# Editing a minibinder against a Spirosomataceae response regulator

A phenylalanine stands out in this binding site, on a target helix it shares with a tryptophan and several leucines. The target is a response regulator from Spirosomataceae, possibly a single domain of it, and the binder is a helical miniprotein of 72 residues. Nothing is measured in a lab: structures and outcomes alike are computed.

Target sequence: MNKAITILICDDDEDDVYLLKSVMEECGIKNPIVYAKNGLEAIANLNSPALQNKIGLVLLDLNMPKMDGREVLKAVKSDGLLRRIPIVILTTSSASEDIDNCYSMGANCFITKPASYENFNDTVKTLLKFWTQLSRLPVGAN

Starting binder: SAIREDIALLDEDVTSLKKLIAEQAKEKGMSEEEAEEEARYQLRLALRNMMPLLMEEYPDEELEAFFSARLS

In silico complex, binder last:
Amino acid sequence: MNKAITILICDDDEDDVYLLKSVMEECGIKNPIVYAKNGLEAIANLNSPALQNKIGLVLLDLNMPKMDGREVLKAVKSDGLLRRIPIVILTTSSASEDIDNCYSMGANCFITKPASYENFNDTVKTLLKFWTQLSRLPVGAN
Amino acid sequence: SAIREDIALLDEDVTSLKKLIAEQAKEKGMSEEEAEEEARYQLRLALRNMMPLLMEEYPDEELEAFFSARLS
Repeated sequence: MNKAITILICDDDEDDVYLLKSVMEECGIKNPIVYAKNGLEAIANLNSPALQNKIGLVLLDLNMPKMDGREVLKAVKSDGLLRRIPIVILTTSSASEDIDNCYSMGANCFITKPASYENFNDTVKTLLKFWTQLSRLPVGAN
Repeated sequence: SAIREDIALLDEDVTSLKKLIAEQAKEKGMSEEEAEEEARYQLRLALRNMMPLLMEEYPDEELEAFFSARLS
């Protein structure tokens, strides 16, 4: 139903992906999750007919092999159909240039991954609460 | 009245996001004052990109006012 939006996680760090899924389970988030380990897989999923119009949130790391997250962000926000999907950057970078460039390219949020598990857990809970509640606003409904 | 309740929840969530950004800035070594300024800056950028997404789907004067007040 409304909580059926698919969350695309784009991150080549399997430990971070495991932690993200663990936090989602703790929060009771049951949304389908699709994983992409690089930018090419991210774009393939976003263009997949099976997932078309189902992906409603992207958690995007910047530093990925092949096609990195900056290129994914630019491609998504330049596409007339995909640009409406919220893109949340979740990455180890805290560089001001990355923050400014991502927002200028249309990122909807930029969050640096905390080093500690407890802070990572709290960060992900805050992001997911915000973005899953946002999808329930009138803009996401019928 | 339903839209006003949704806006109140959105305001709570925006406040939580700002607090998260400020705490990350302090962890990087910013002072309390610097962290607040950084959080205000980044939140404004996030809201600037979020507003057109919401207004395209649900053009509502109260929702627009919510964003405008926080972007000015």

The phenylalanine is target F130. The binder's first helix runs across it toward target I111 and T112, while the second passes target I99, Y103 and R84. Each candidate is compared with the parent sequence, the best design so far.

## 1. L53I

Binder L53, in helix 2, rests against target R84. The calculation is indifferent to the edit, and the parent sequence stays. I53 keeps the contact, and binder V14 gains one with target F130. Either isomer seems able to cover the arginine's hydrocarbon stem.

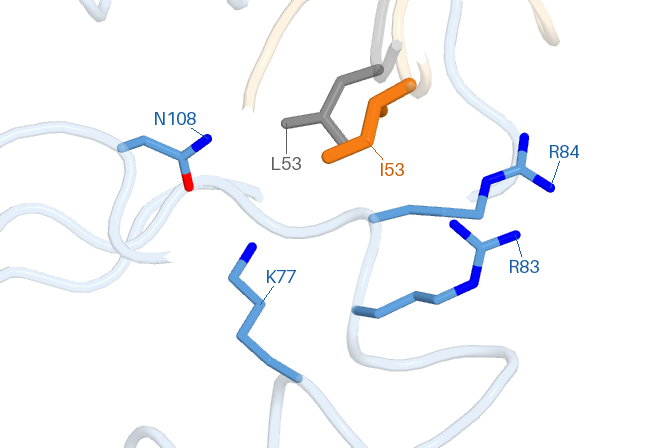
L53I, with the old side chain gray, the new one orange, and target K77, R83, R84 and N108 blue. These views use one predicted model apiece and draw its polar contacts as dashes; the text goes by what most predictions agree on, which may be fewer bonds.

## 2. I21A

Binder I21, in helix 1, only grazes target I111. Alanine is strongly disfavored, and the candidate has no reliable bound pose. So slight a contact does not explain the loss; the isoleucine may instead support the binder's own fold.

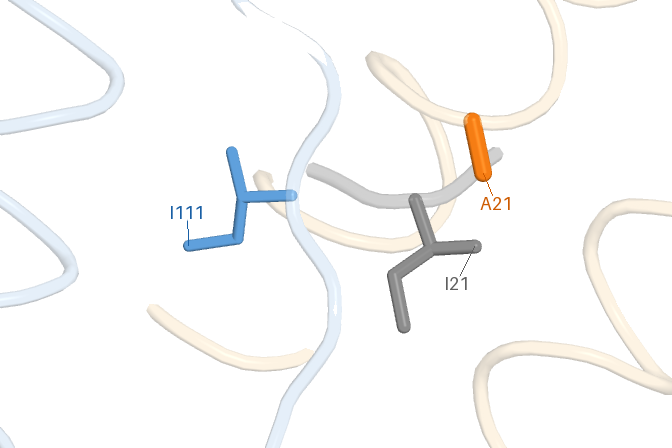
I21A beside target I111.

## 3. Q42K and L45R

In helix 2, binder Q42 lies against target I99, and binder L45 against target Y103. The calculation strongly disfavors the pair and cannot place the binder with confidence. Positive charges probably suit this largely nonpolar patch poorly, though either edit could be responsible.

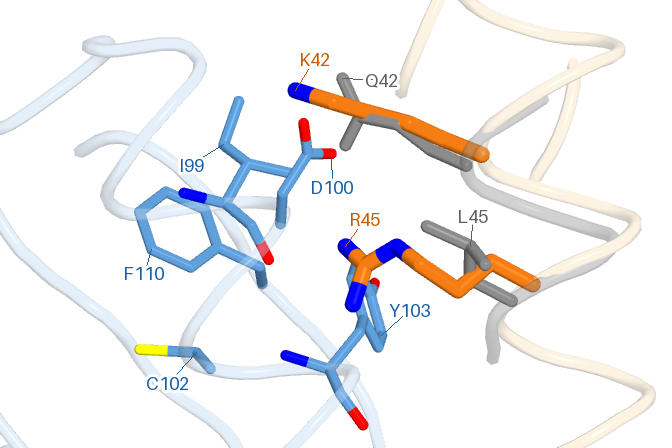
Q42K and L45R laid onto the parent pose, with target I99, D100, C102, Y103 and F110.

## 4. E38D

Binder E38, in helix 2, brushes target I99. The shorter acid is disfavored, and the pose becomes uncertain. Contacts offer little explanation, but aspartate forms helices less readily than glutamate, which may matter here.

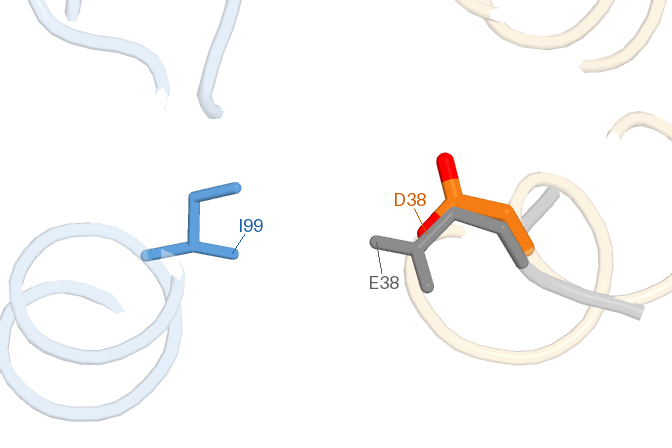
E38D beside target I99.

## 5. N49T and L54S

Binder N49 hydrogen-bonds to the backbone of target Y103 and A107 and touches G106. Further along helix 2, binder L54 meets target L134. Together the edits are heavily disfavored, leaving no dependable pose. Threonine probably cannot reproduce the amide's hydrogen bonds, and serine gives up nonpolar surface, but the effects are not separated.

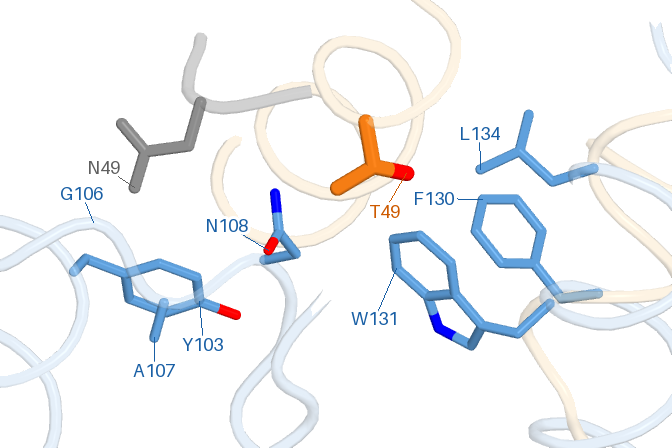
N49T laid onto the parent pose, with target Y103, G106, A107, N108, F130, W131 and L134.

## 6. L10I and L53A

Binder L10, in helix 1, sits against target F130 and L134, while binder L53 covers target R84. This candidate is strongly disfavored, with no trustworthy placement. Branching near the backbone may fit poorly at position 10, or alanine may be too small at 53.

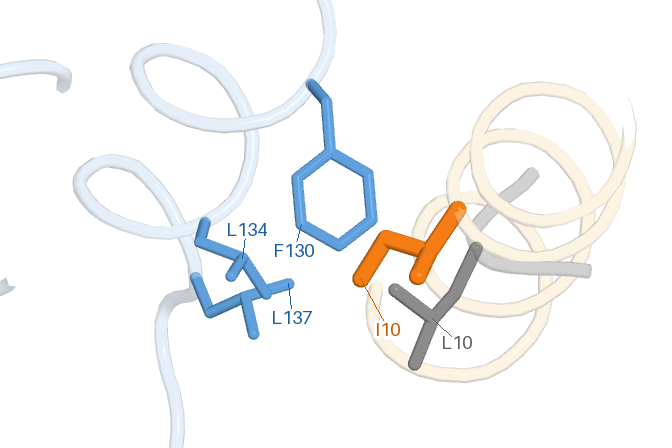
L10I near target F130, L134 and L137.

## 7. L54K

Binder L54, the neighbor of target L134, now changes alone. The calculation disfavors lysine by a wide margin and finds no convincing pose. The position likely needs a nonpolar side chain, which also fits the earlier candidate carrying serine there.

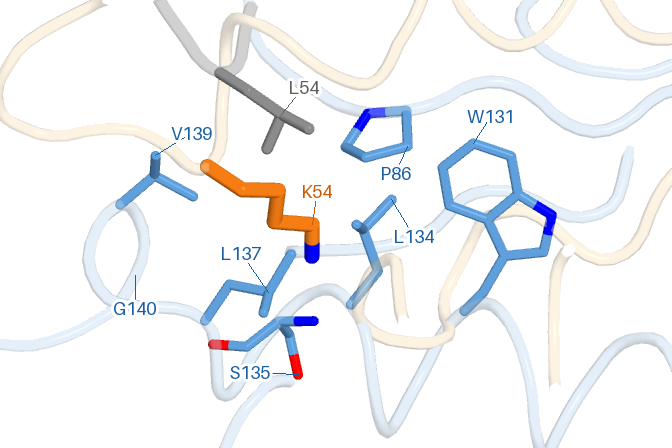
L54K laid onto the parent pose, with target P86, W131, L134, S135, L137, V139 and G140.

## 8. L10F and D13N

Binder L10 contacts target F130 and L134. One turn along, binder D13 touches F130 and forms a salt bridge with target K129. The pair is favored and becomes the parent sequence. F10 keeps the leucine's partners, N13 stays on F130 without the salt bridge, and binder V14 also reaches F130. An aromatic ring may fill this patch better, although neither edit is tested alone.

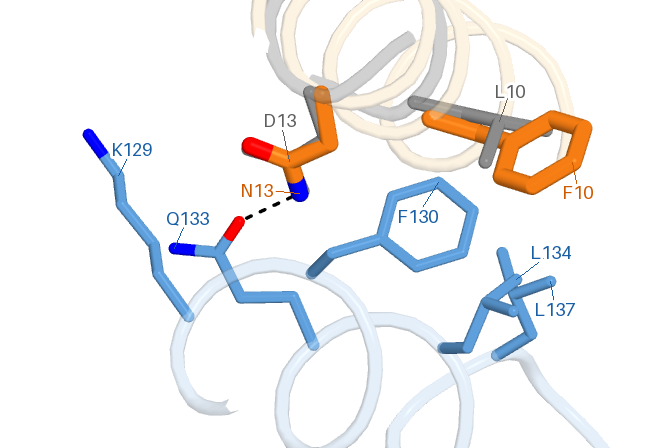
L10F and D13N with target K129, F130, Q133, L134 and L137.

## 9. K28I and E56D

Binder K28, in helix 1, touches target S94 and hydrogen-bonds to its backbone. Binder E56, in helix 2, pairs with target R84. The calculation disfavors this candidate. I28 still touches S94 but cannot make the hydrogen bond, and D56 has no stable partner. Either lost polar link could account for the result.

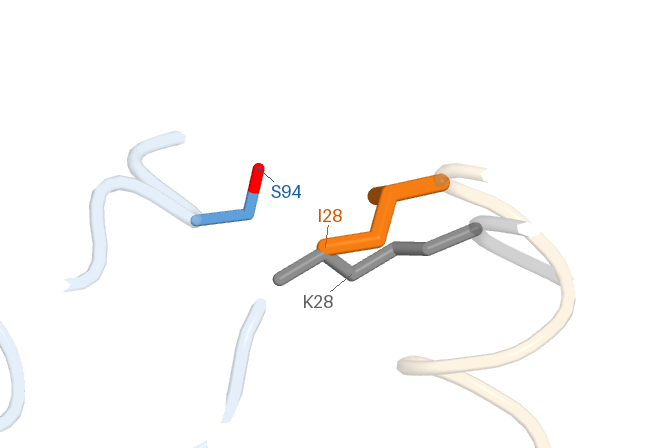
K28I beside target S94.

## 10. D6F

Binder D6, early in helix 1, makes only glancing contact with target R136, L137 and P138 in the parent sequence. Phenylalanine is favored and is carried forward. The ring settles against target L134 and L137, plausibly covering leucines that an acid suits poorly. Elsewhere, binder Q42 gains target Y103 and binder Y58 gains target A141, while binder V14 and M50 leave F130 and binder A46 eases off Y103.

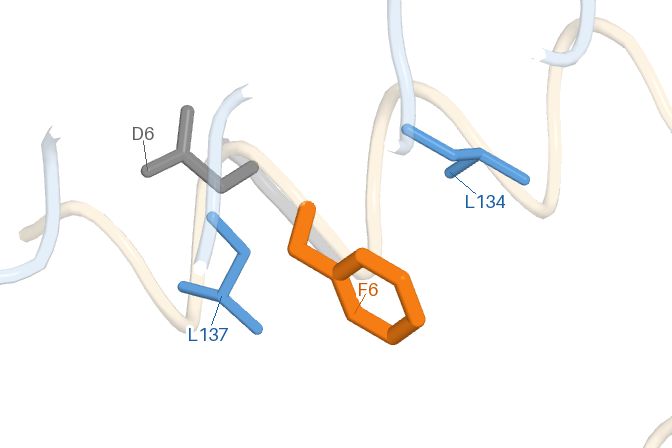
D6F with target L134 and L137, the earlier binder laid onto the new pose.

## 11. F6Y

This edit adds a hydroxyl to binder F6, which lies on target L134 and L137. It is neither favored nor disfavored, so F6 stays. Y6 touches target Q133, L137 and P138 and makes a backbone hydrogen bond with Q133. These gains may offset the loss of L134, and either aromatic ring seems to serve.

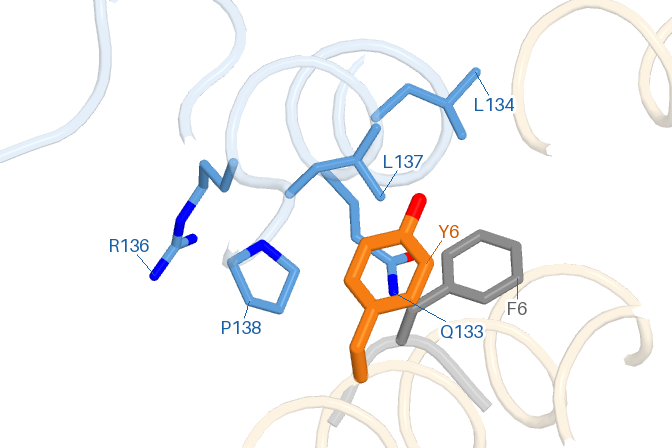
F6Y with target Q133, L134, R136, L137 and P138, the earlier binder laid onto the new pose.

## 12. L9T

Binder L9, in helix 1, leans on target Q133. The calculation shows no real preference, and the leucine is retained. T9 keeps the same partner, suggesting that this polar neighbor does not call for a large hydrophobic side chain.

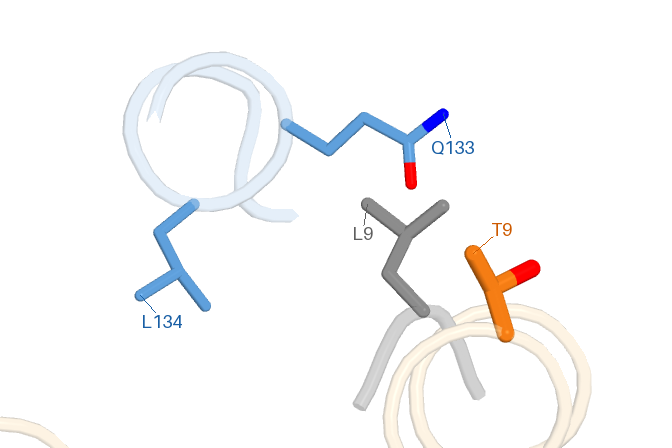
L9T near target Q133 and L134.

## 13. Y58M

Binder Y58, in the loop after helix 2, lies against target L137, P138 and A141 and hydrogen-bonds to the P138 backbone. Methionine is strongly disfavored. It holds no lasting contact, binder F10 loses target L134, and binder E56 loses its salt bridge with target R83. The tyrosine probably pins the target's C-terminal stretch with both ring and hydroxyl.

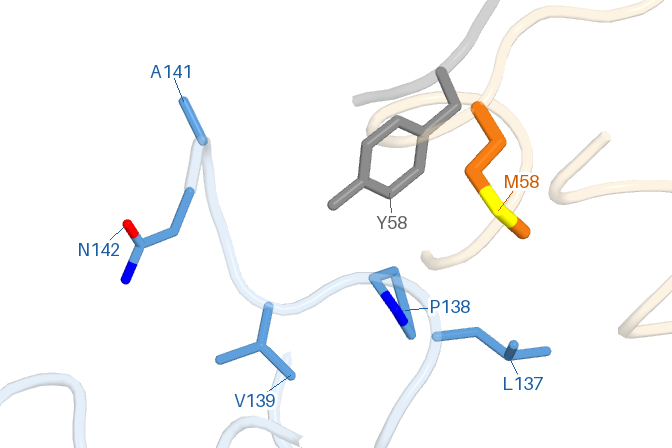
Y58M with target L137, P138, V139, A141 and N142.

## 14. Y58I

Isoleucine now replaces the same tyrosine beside target L137, P138 and A141. Again the calculation strongly disfavors the edit. I58 finds no steady partner, and binder F10, N13 and E57 lose their links to target L134, Q133 and R84, respectively. Hydrophobicity alone appears insufficient at this position.

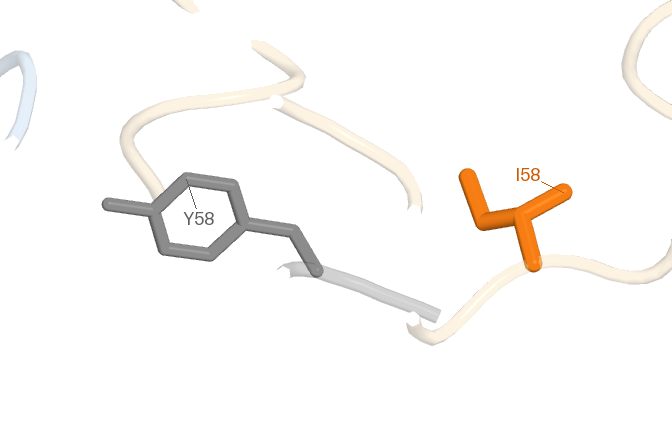
Y58I, the earlier binder laid onto the new pose, with no target residue near enough to draw.

## 15. F10S and K28E

Binder F10 covers target F130 and L134, and binder K28 bonds to the backbone of target S94. The combination is heavily disfavored. S10 merely skims target Q133, whereas E28 still touches and hydrogen-bonds to S94. Losing the ring is the likelier cause, but the charge reversal cannot be excluded.

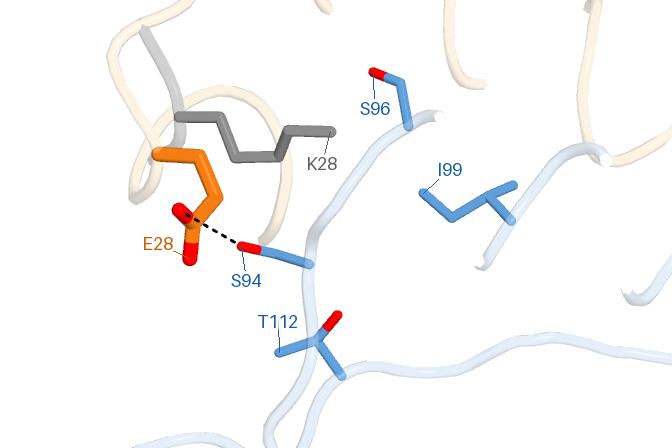
K28E with target S94, S96, I99 and T112.

## 16. Q42M

Binder Q42 contacts target I99 and Y103 in the parent sequence. The calculation disfavors methionine by a large margin. M42 keeps only I99, and binder Q24 and K28 no longer pack against target T112 and S94; the salt bridge from binder E56 to target R83 also goes. A neutral amide may suit the Y103 hydroxyl in a way that neither methionine nor the earlier lysine does.

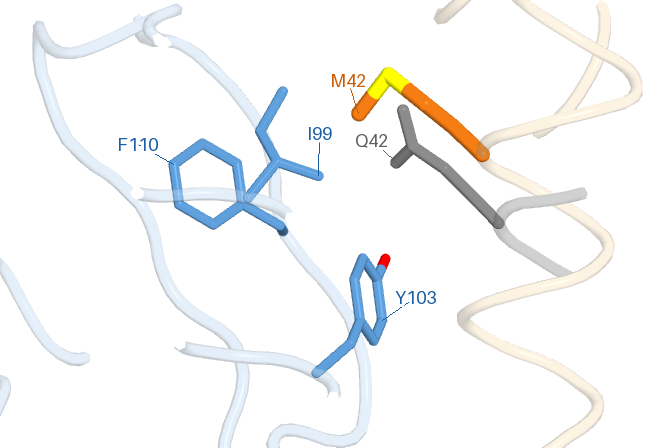
Q42M with target I99, Y103 and F110.

## 17. A46G

Binder A46, in helix 2, is in faint contact with target Y103 and N108. Glycine is strongly favored and enters the parent sequence. G46 makes a backbone hydrogen bond with N108, while binder Y41 loses its hydrogen bond to target D100 and binder Y58 leaves target A141. Glycine usually destabilizes a helix, but removing the methyl group may let this one approach the target more closely.

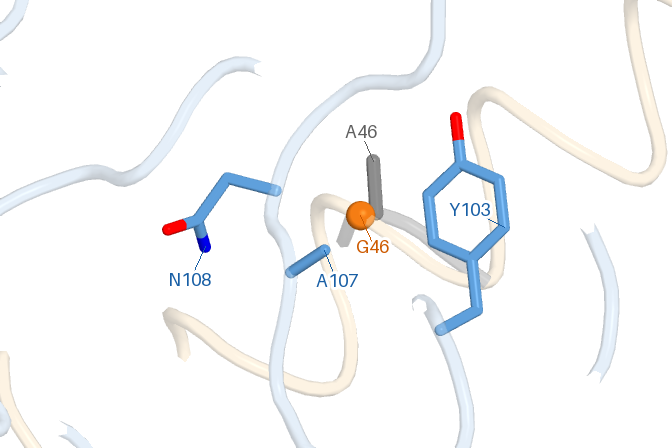
A46G with target Y103, A107 and N108.

## The final design and what the target wants

The best design carries D6F, L10F, D13N and A46G. The calculation strongly favors it over the start and predicts its interface with confidence.

Final binder: SAIREFIALFDENVTSLKKLIAEQAKEKGMSEEEAEEEARYQLRLGLRNMMPLLMEEYPDEELEAFFSARLS

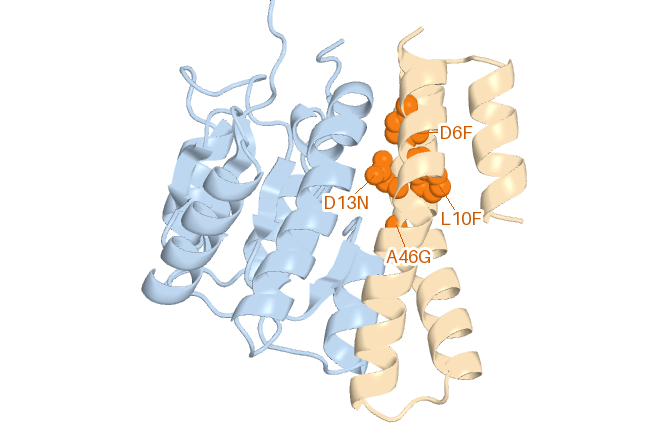
The final complex, with the target pale blue, the binder pale orange, and side chains that differ from the start as orange spheres.

On binder helix 1, the predictions favor aromatic cover for target F130, L134 and L137: phenylalanine or tyrosine at position 6, and phenylalanine at 10, favored together with asparagine at 13. Binder L17 and L20 extend this nonpolar face toward target C109 and I111, though neither is tested. Binder Q24 and K28 add hydrogen bonds to the target backbone.

On helix 2, they favor glutamine at 42, which hydrogen-bonds to target Y103 in the final model, and glycine at 46, against target N108. Binder L45 covers Y103, and the N49 amide holds the nearby target backbone. Further along, the favored design keeps leucine at 54 and tyrosine at 58 against target L137, with glutamates at 56 and 57 facing target R83 and R84.

Binder positions 9 and 53 tolerate threonine and isoleucine, respectively. The predictions argue against placing charge on the nonpolar patches, replacing binder Y58 with a nonaromatic side chain, exchanging the Q42 amide for methionine, or shortening binder I21 and E38, even though those two hardly touch the target.